Engineer: A histidine on one of the target's helices stands out in a site otherwise rich in charged residues. The target is a DUF3253 domain-containing protein from an Anaerolineales bacterium, and the binder is a nanobody, numbered sequentially along its chain.

Target: MNEKPSRLHKQQKVKKKKKRLDEPVVIERIMALCHAVGPTKSITPQQVAAALDEEDWHSYLRPVRVAAAKLARDGRIEILRKGKPVDPDDFKGVIRLRLSSRDEEE

Starting nanobody: QVQLQESGGGLVQPGGSLRLSCAASGFTSSIEYMRWYRQAPGEEREFVAFIFISSGSTNYADSVKGRFTISRDNGKNTLYLQMNSLKPEDTAVYFCVADTTSRTVSWGQGTQVTVSS

Backbone model:
């Protein structure tokens, strides 16, 4: 009995219990918000997370940091600590995110 | 490799509406996302709206939320900005911008919008 698939109805209920993390969606939100403030300003991971899910934004903080690291390795953004770019593969603490200045040049 | 041409600007009274168009040509399949920016005399360029081409996901400046809508027409490679409830503060040259998957950026030449009674 336990090895047989349950009704489709029950599988649907299980899917609705948790939100799935989708890296492309997180990346899109970072880029959209970074462009919204422009290349001379920065945003926080909390701002991105809240834009993804206002009620449960804490769950998105780590996915945002992971996506930010990927974007920074790709040269699309900079990860800043105390106003200075840091290594996307080795950073800690309070950070901010900013468009790479090269993306806004003509 | 991507060329952009804006149109649809003009003179309109406060509370009026305009629809801006941005025709994209060249290697348009490479476009990842498109944006609208505006610049008033003596001001720096200001973000207005953003759209990801594949997902359709959008984002707006707070100053235009609820009044402006960014959209596109895949068949014509045309980006639109529907501007409703226009205010004198919306007076600016509006620019269409495209970002490609190879991270090149293309800007249109701009179209003037003037909101004045």

How do they meet?

Analyst: All the structures and binding changes here are computed predictions, not observations. That histidine, target His35, is hydrogen-bonded by binder Tyr33 and Arg35, and through its backbone by binder Tyr37. The binder's Phe47, Phe50 and Phe52 lie along the same helix, while its Glu32 forms a salt bridge with target Arg76.

Engineer: Taking that as the working design, I need a binder at least as good. Does a candidate with p.Thr104Arg and p.Ser106Arg clear that bar?

Analyst: No, it is predicted to fall short. Neither original CDR3 residue has a steady hold on the target. Both arginines reach Glu106 at the tip of the target's acidic tail, Arg104 through a salt bridge. The charges suit each other, so these contacts don't explain the loss.

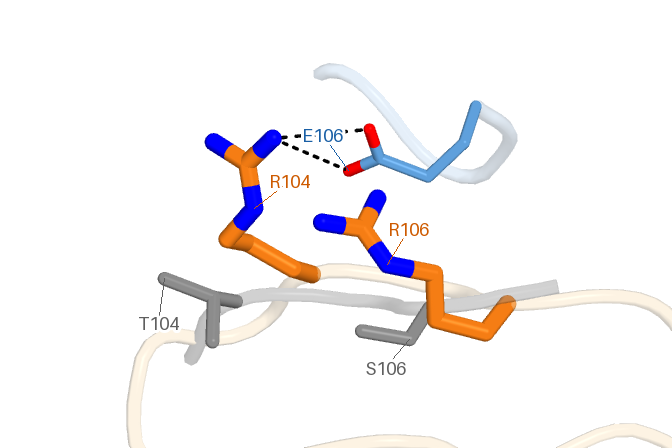
Binder p.Thr104Arg and p.Ser106Arg beside target Glu106, with old side chains gray, new ones orange and target residues blue. These views use one predicted model apiece and draw its polar contacts as dashes; a bond that most other predictions lack is treated as absent in the text.

Engineer: Does a p.Val105Tyr candidate bind more tightly than the working design?

Analyst: No, far less tightly, according to the prediction. Binder Val105, in CDR3, only grazes target Asp103 and Glu106. With tyrosine the complex has no dependable arrangement, so there are no new contacts from which to read a cause.

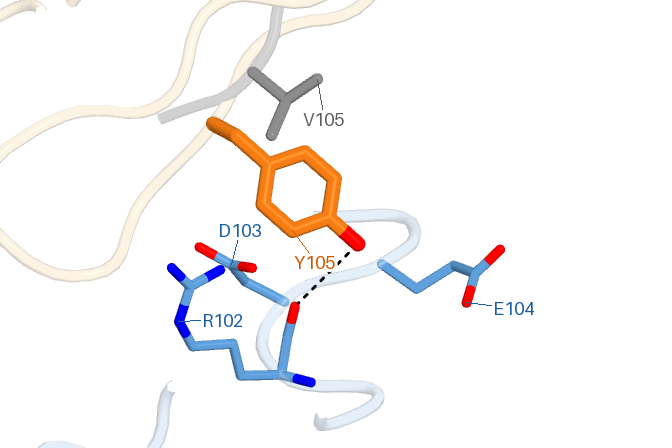
Binder p.Val105Tyr with target Arg102, Asp103 and Glu104.

Engineer: Does p.Arg35Lys bring about stronger binding?

Analyst: No, modelled binding weakens sharply. Binder Arg35, in CDR1, lies against target His35 and hydrogen-bonds to it, whereas the lysine candidate cannot be placed reliably. Lysine keeps the charge, which suggests that arginine's reach or its flat, hydrogen-bonding guanidinium group matters.

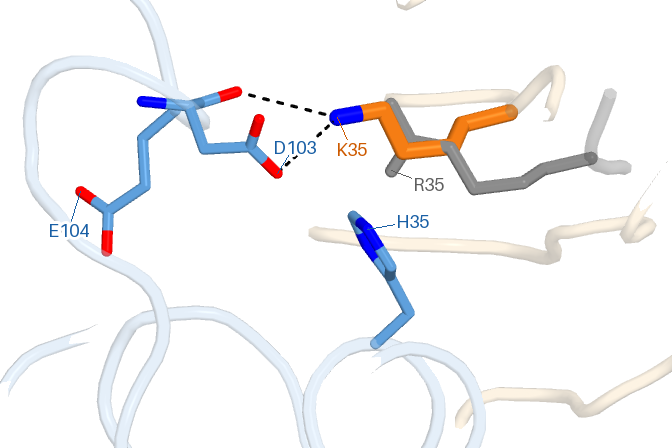
Binder p.Arg35Lys with target His35, Asp103 and Glu104.

Engineer: Would p.Arg35Tyr be a gain or a loss?

Analyst: A large predicted loss, again with no trustworthy binding position. Tyrosine offers a flat face and a hydroxyl, but it is stiffer and uncharged. Like lysine, it apparently cannot reproduce arginine's fit against target His35.

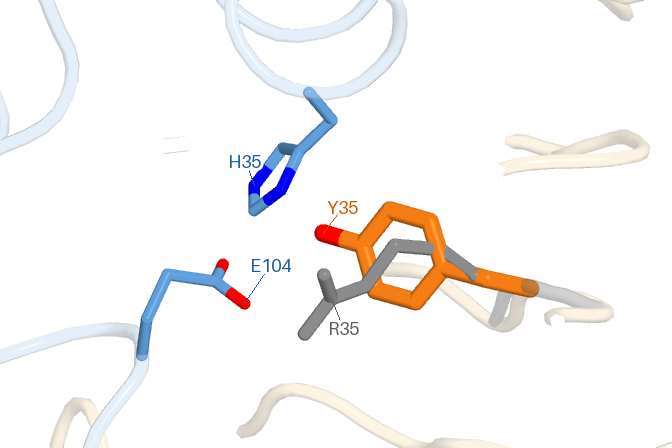
Binder p.Arg35Tyr, laid onto the earlier design's pose, with target His35 and Glu104.

Engineer: In which direction do p.Asn59Met and p.Thr104Arg together shift affinity?

Analyst: Upward; predicted affinity rises. In CDR2, binder Asn59 rests against target Ala32, and methionine extends that contact to target Leu33. Binder Phe50 also picks up target Met31. Binder position 104 has no lasting contact before or after. A flexible, nonpolar side chain plausibly suits this hydrophobic patch, though this candidate cannot divide the credit. Both substitutions enter the working design.

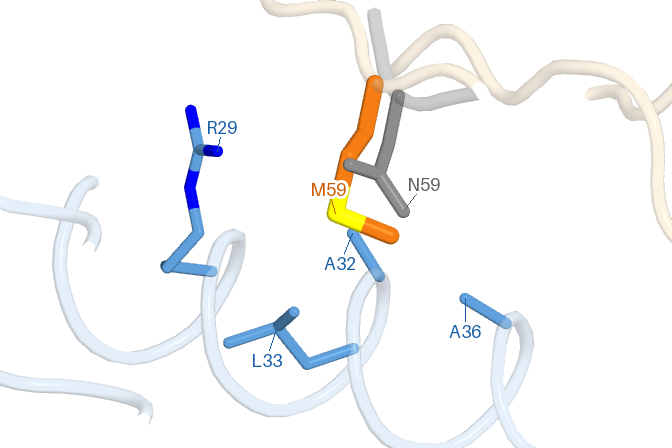
Binder p.Asn59Met with target Arg29, Ala32, Leu33 and Ala36.

Engineer: What do p.Tyr33Phe and p.Arg35Ser do to affinity?

Analyst: They lower it greatly in the prediction. Both original CDR1 residues touch and hydrogen-bond to target His35. Phenylalanine lacks the hydroxyl, serine is much shorter than arginine, and no convincing complex emerges. Losing both bonds is a plausible cause, but neither substitution is isolated.

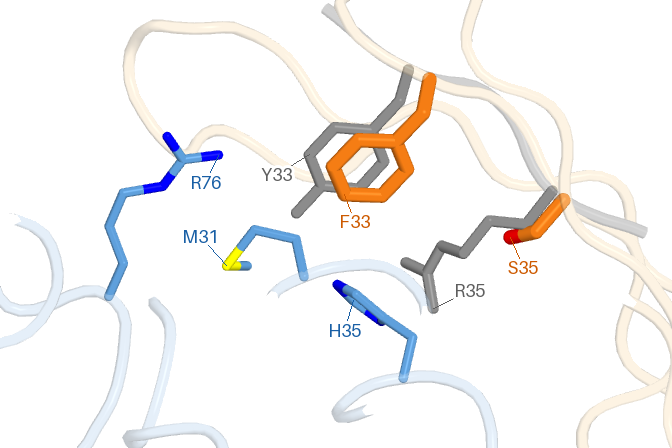
Binder p.Tyr33Phe and p.Arg35Ser with target Met31, His35 and Arg76.

Engineer: Is a p.Ser55Tyr candidate at least as good as the working design?

Analyst: No, it is expected to fall far short. Binder Ser55, in CDR2, hydrogen-bonds to target Glu28, while the tyrosine candidate's placement is uncertain. Tyrosine also has a hydroxyl, but carries it much farther from the backbone, so this spot may need a small donor.

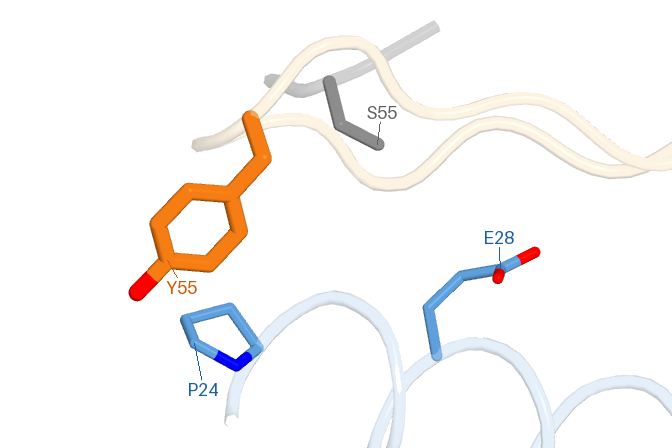
Binder p.Ser55Tyr with target Pro24 and Glu28.

Engineer: Does a candidate with p.Ser57Arg and p.Arg103Asn bind more tightly?

Analyst: No, its computed binding is much weaker. Binder Ser57, in CDR2, just brushes target Glu28 and Arg29. Binder Arg103, in CDR3, sits near the like-charged target Arg102, so removing its charge might seem helpful. Yet the candidate has no reliable docking position, and the old contacts don't reveal which substitution is responsible.

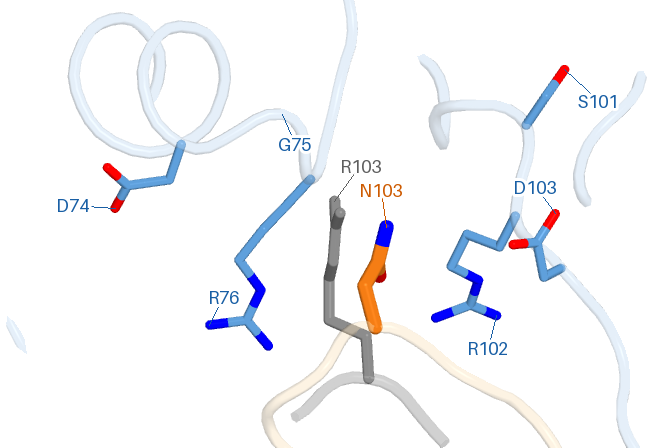
Binder p.Arg103Asn with target Asp74, Gly75, Arg76, Ser101, Arg102 and Asp103.

Engineer: Does p.Tyr33Arg strengthen binding?

Analyst: No, predicted binding weakens greatly. Binder Tyr33 gives target His35 both a ring to rest against and a hydrogen bond, and with arginine the model finds no settled complex. Arginine can donate hydrogen bonds, but lacks the ring and adds charge beside binder Arg35. The position probably favors ring and hydroxyl together.

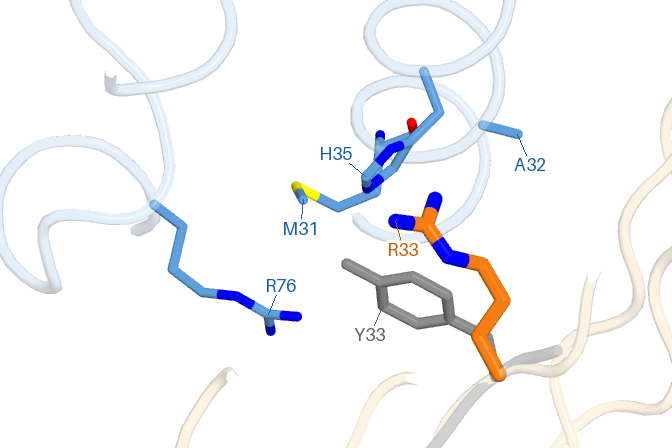
Binder p.Tyr33Arg, laid onto the earlier design's pose, with target Met31, Ala32, His35 and Arg76.

Engineer: With binder Met59 and Arg104 now present, would p.Val105Tyr be a gain or a loss?

Analyst: A predicted gain, and it is carried forward. Valine has no steady contact here, whereas tyrosine lies along target Arg102, Asp103 and Glu104 and makes backbone-to-backbone hydrogen bonds with target Asp103 and Glu105. Target Arg102 gains a hydrogen bond from binder Tyr33 and a salt bridge with binder Asp99, and is no longer close to binder Arg103.

The tyrosine seems to help align the tail along CDR3. Since the same substitution fares badly in the starting design, its benefit appears to depend on Met59, Arg104 or both.

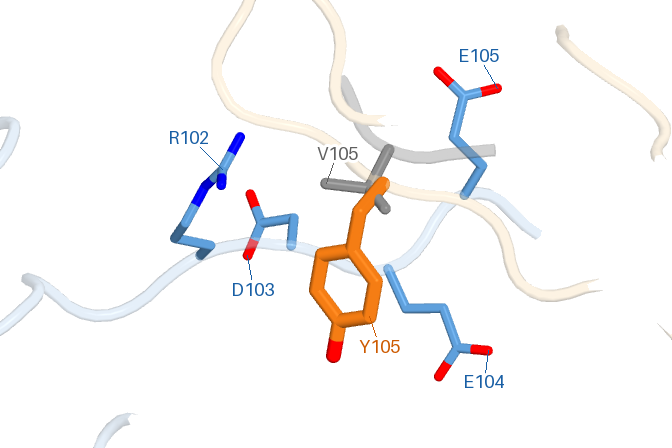
Binder p.Val105Tyr with target Arg102, Asp103, Glu104 and Glu105.

Engineer: Which way does the reversion p.Met59Asn shift affinity?

Analyst: Downward; predicted affinity drops steeply. Binder Met59 covers target Ala32, Leu33 and Ala36. Asparagine keeps only Ala32 of these and adds a hydrogen bond to target Arg29. Elsewhere, binder Gln1 meets target Glu106, and binder Asp99 loses its packing against target Arg102. This isolates position 59, where nonpolar coverage appears to be worth more than the new polar bond.

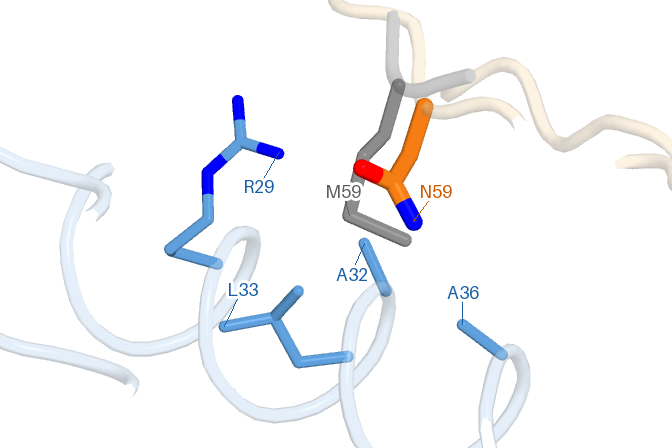
Binder p.Met59Asn with target Arg29, Ala32, Leu33 and Ala36.

Engineer: What does p.Phe52His do to affinity?

Analyst: It lowers modelled affinity substantially. Binder Phe52, in CDR2, rests against target Glu28 and Met31, and the histidine candidate yields no credible arrangement. Its smaller, more polar ring may be a poor cover for the methionine and the glutamate's carbon chain.

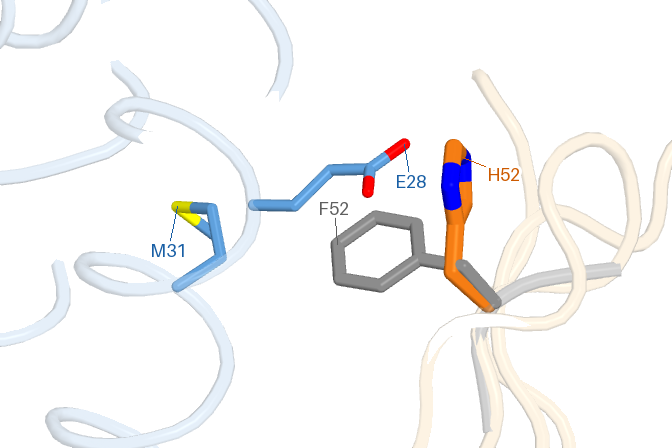
Binder p.Phe52His, laid onto the earlier design's pose, with target Glu28 and Met31.

Engineer: Does a p.Ser106Arg candidate clear the bar set by the working design?

Analyst: Yes, it is predicted to surpass it, and it becomes the working design. Binder Ser106 scarcely reaches target Glu105, while arginine lies against target Glu106. Binder Arg103 trades a backbone hydrogen bond with target Asp103 for a hydrogen bond to the backbone of target Asp74. A long, positive side chain plausibly suits the acidic tail. However, the same Arg104 and Arg106 pair is unfavorable in the starting design, which lacks Met59 and Tyr105, so context seems to matter.

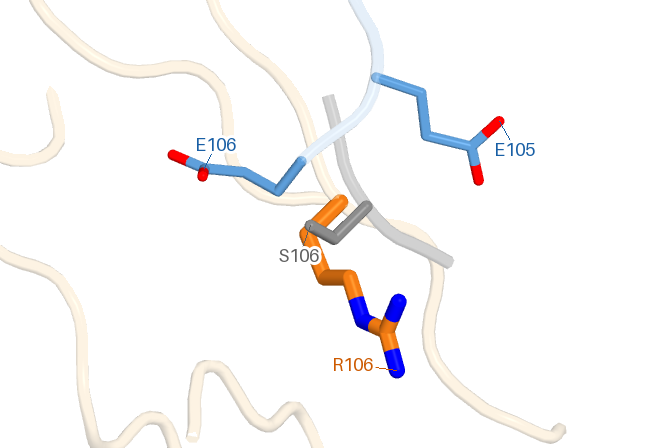
Binder p.Ser106Arg with target Glu105 and Glu106.

Engineer: Does a candidate with p.Ser57Arg and p.Tyr105Asn bind more tightly?

Analyst: No, it is computed to bind far less tightly. Binder Arg57 goes beyond serine's faint contacts, touching target Val25 and forming a salt bridge with target Glu28. But binder Tyr105 lies along target Asp103 to Glu105, with backbone hydrogen bonds to target Glu104 and Glu106, and asparagine merely skims those last two. Losing the tail may outweigh the salt bridge, though two things change at once.

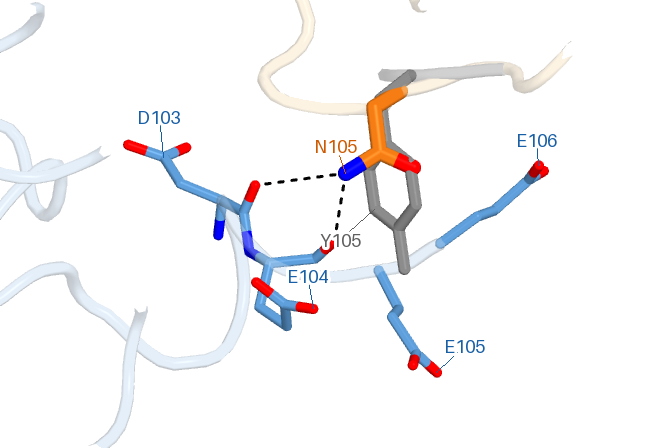
Binder p.Tyr105Asn with target Asp103, Glu104, Glu105 and Glu106.

Engineer: Does p.Tyr105Asn alone bring about stronger binding?

Analyst: No, predicted binding weakens severely. Binder Asn105 has only glancing contact with target Asp103, Glu104 and Glu105, and the backbone hydrogen bonds disappear. This substitution is therefore enough for a large loss without Arg57. Although those bonds belong to the main chain, the broad ring probably holds the tail where they can form.

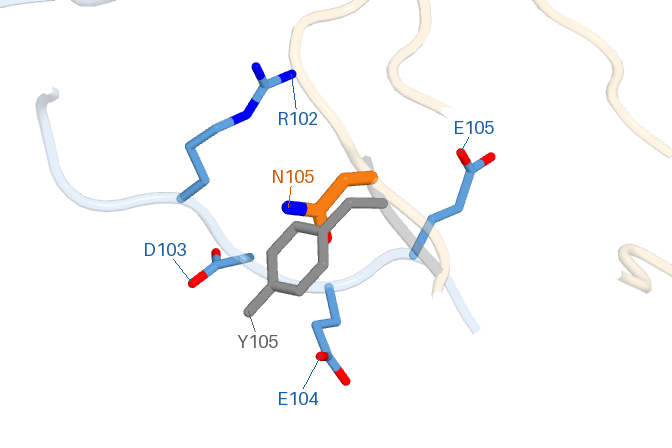
Binder p.Tyr105Asn with target Arg102, Asp103, Glu104 and Glu105.

Engineer: Would p.Phe52Gln be a gain or a loss?

Analyst: A heavy loss in the prediction. Binder Phe52 leans on target Glu28 in the working design. Glutamine could in principle hydrogen-bond to that glutamate, yet the candidate cannot be positioned with confidence. Together with the histidine result, this suggests a need for a broad nonpolar face.

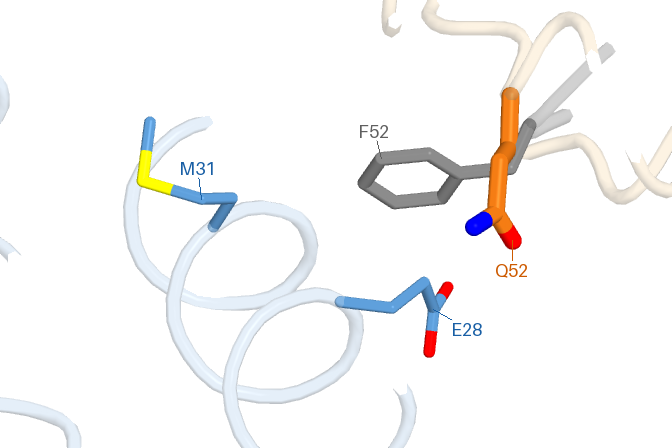
Binder p.Phe52Gln with target Glu28 and Met31.

Engineer: Which design comes out best overall?

Analyst: The one carrying p.Asn59Met, p.Thr104Arg, p.Val105Tyr and p.Ser106Arg. It is predicted to bind far better than the start, with a confidently modelled interface in which binder Arg104 now forms a salt bridge with target Glu104.

Its sequence: QVQLQESGGGLVQPGGSLRLSCAASGFTSSIEYMRWYRQAPGEEREFVAFIFISSGSTMYADSVKGRFTISRDNGKNTLYLQMNSLKPEDTAVYFCVADTTSRRYRWGQGTQVTVSS

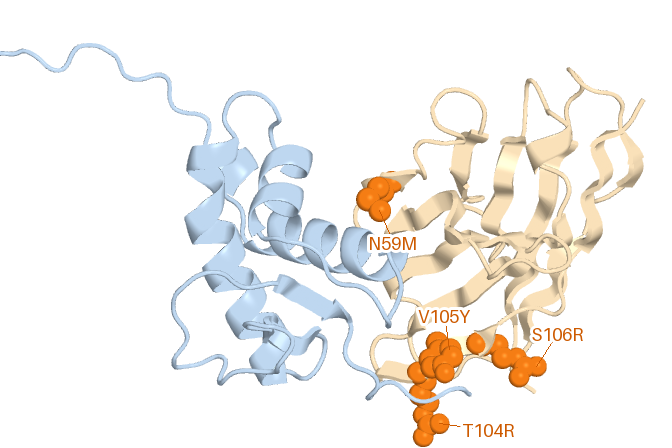
The whole final complex, with the target pale blue, the binder pale orange and side chains that differ from the start as orange spheres.

Engineer: What does this target want from a binder?

Analyst: Along the target's helix, the predictions favor binder Tyr33 and Arg35 enclosing target His35, a nonpolar ring at binder 52, a small hydrogen-bond donor at 55 facing target Glu28, and methionine at 59 over target Ala32 and Leu33. Binder Glu32, Tyr37, Phe47 and Phe50 also make contacts, but no substitution tests them.

At the target's acidic tail, they favor binder Tyr105 supporting backbone pairing, flanked by arginines. Arg106 helps in a single substitution, while the individual contributions of Arg103 and Arg104 remain unresolved. The gains from Tyr105 and Arg106 appear only with Met59 and Arg104 already present.

The predictions disfavor replacing either binder residue 33 or 35, even with lysine for arginine, adding bulk at 55, or putting smaller polar side chains at 52, 59 or 105. They also caution against trusting an extra salt bridge or hydrogen bond, especially when it comes with a loss of close packing.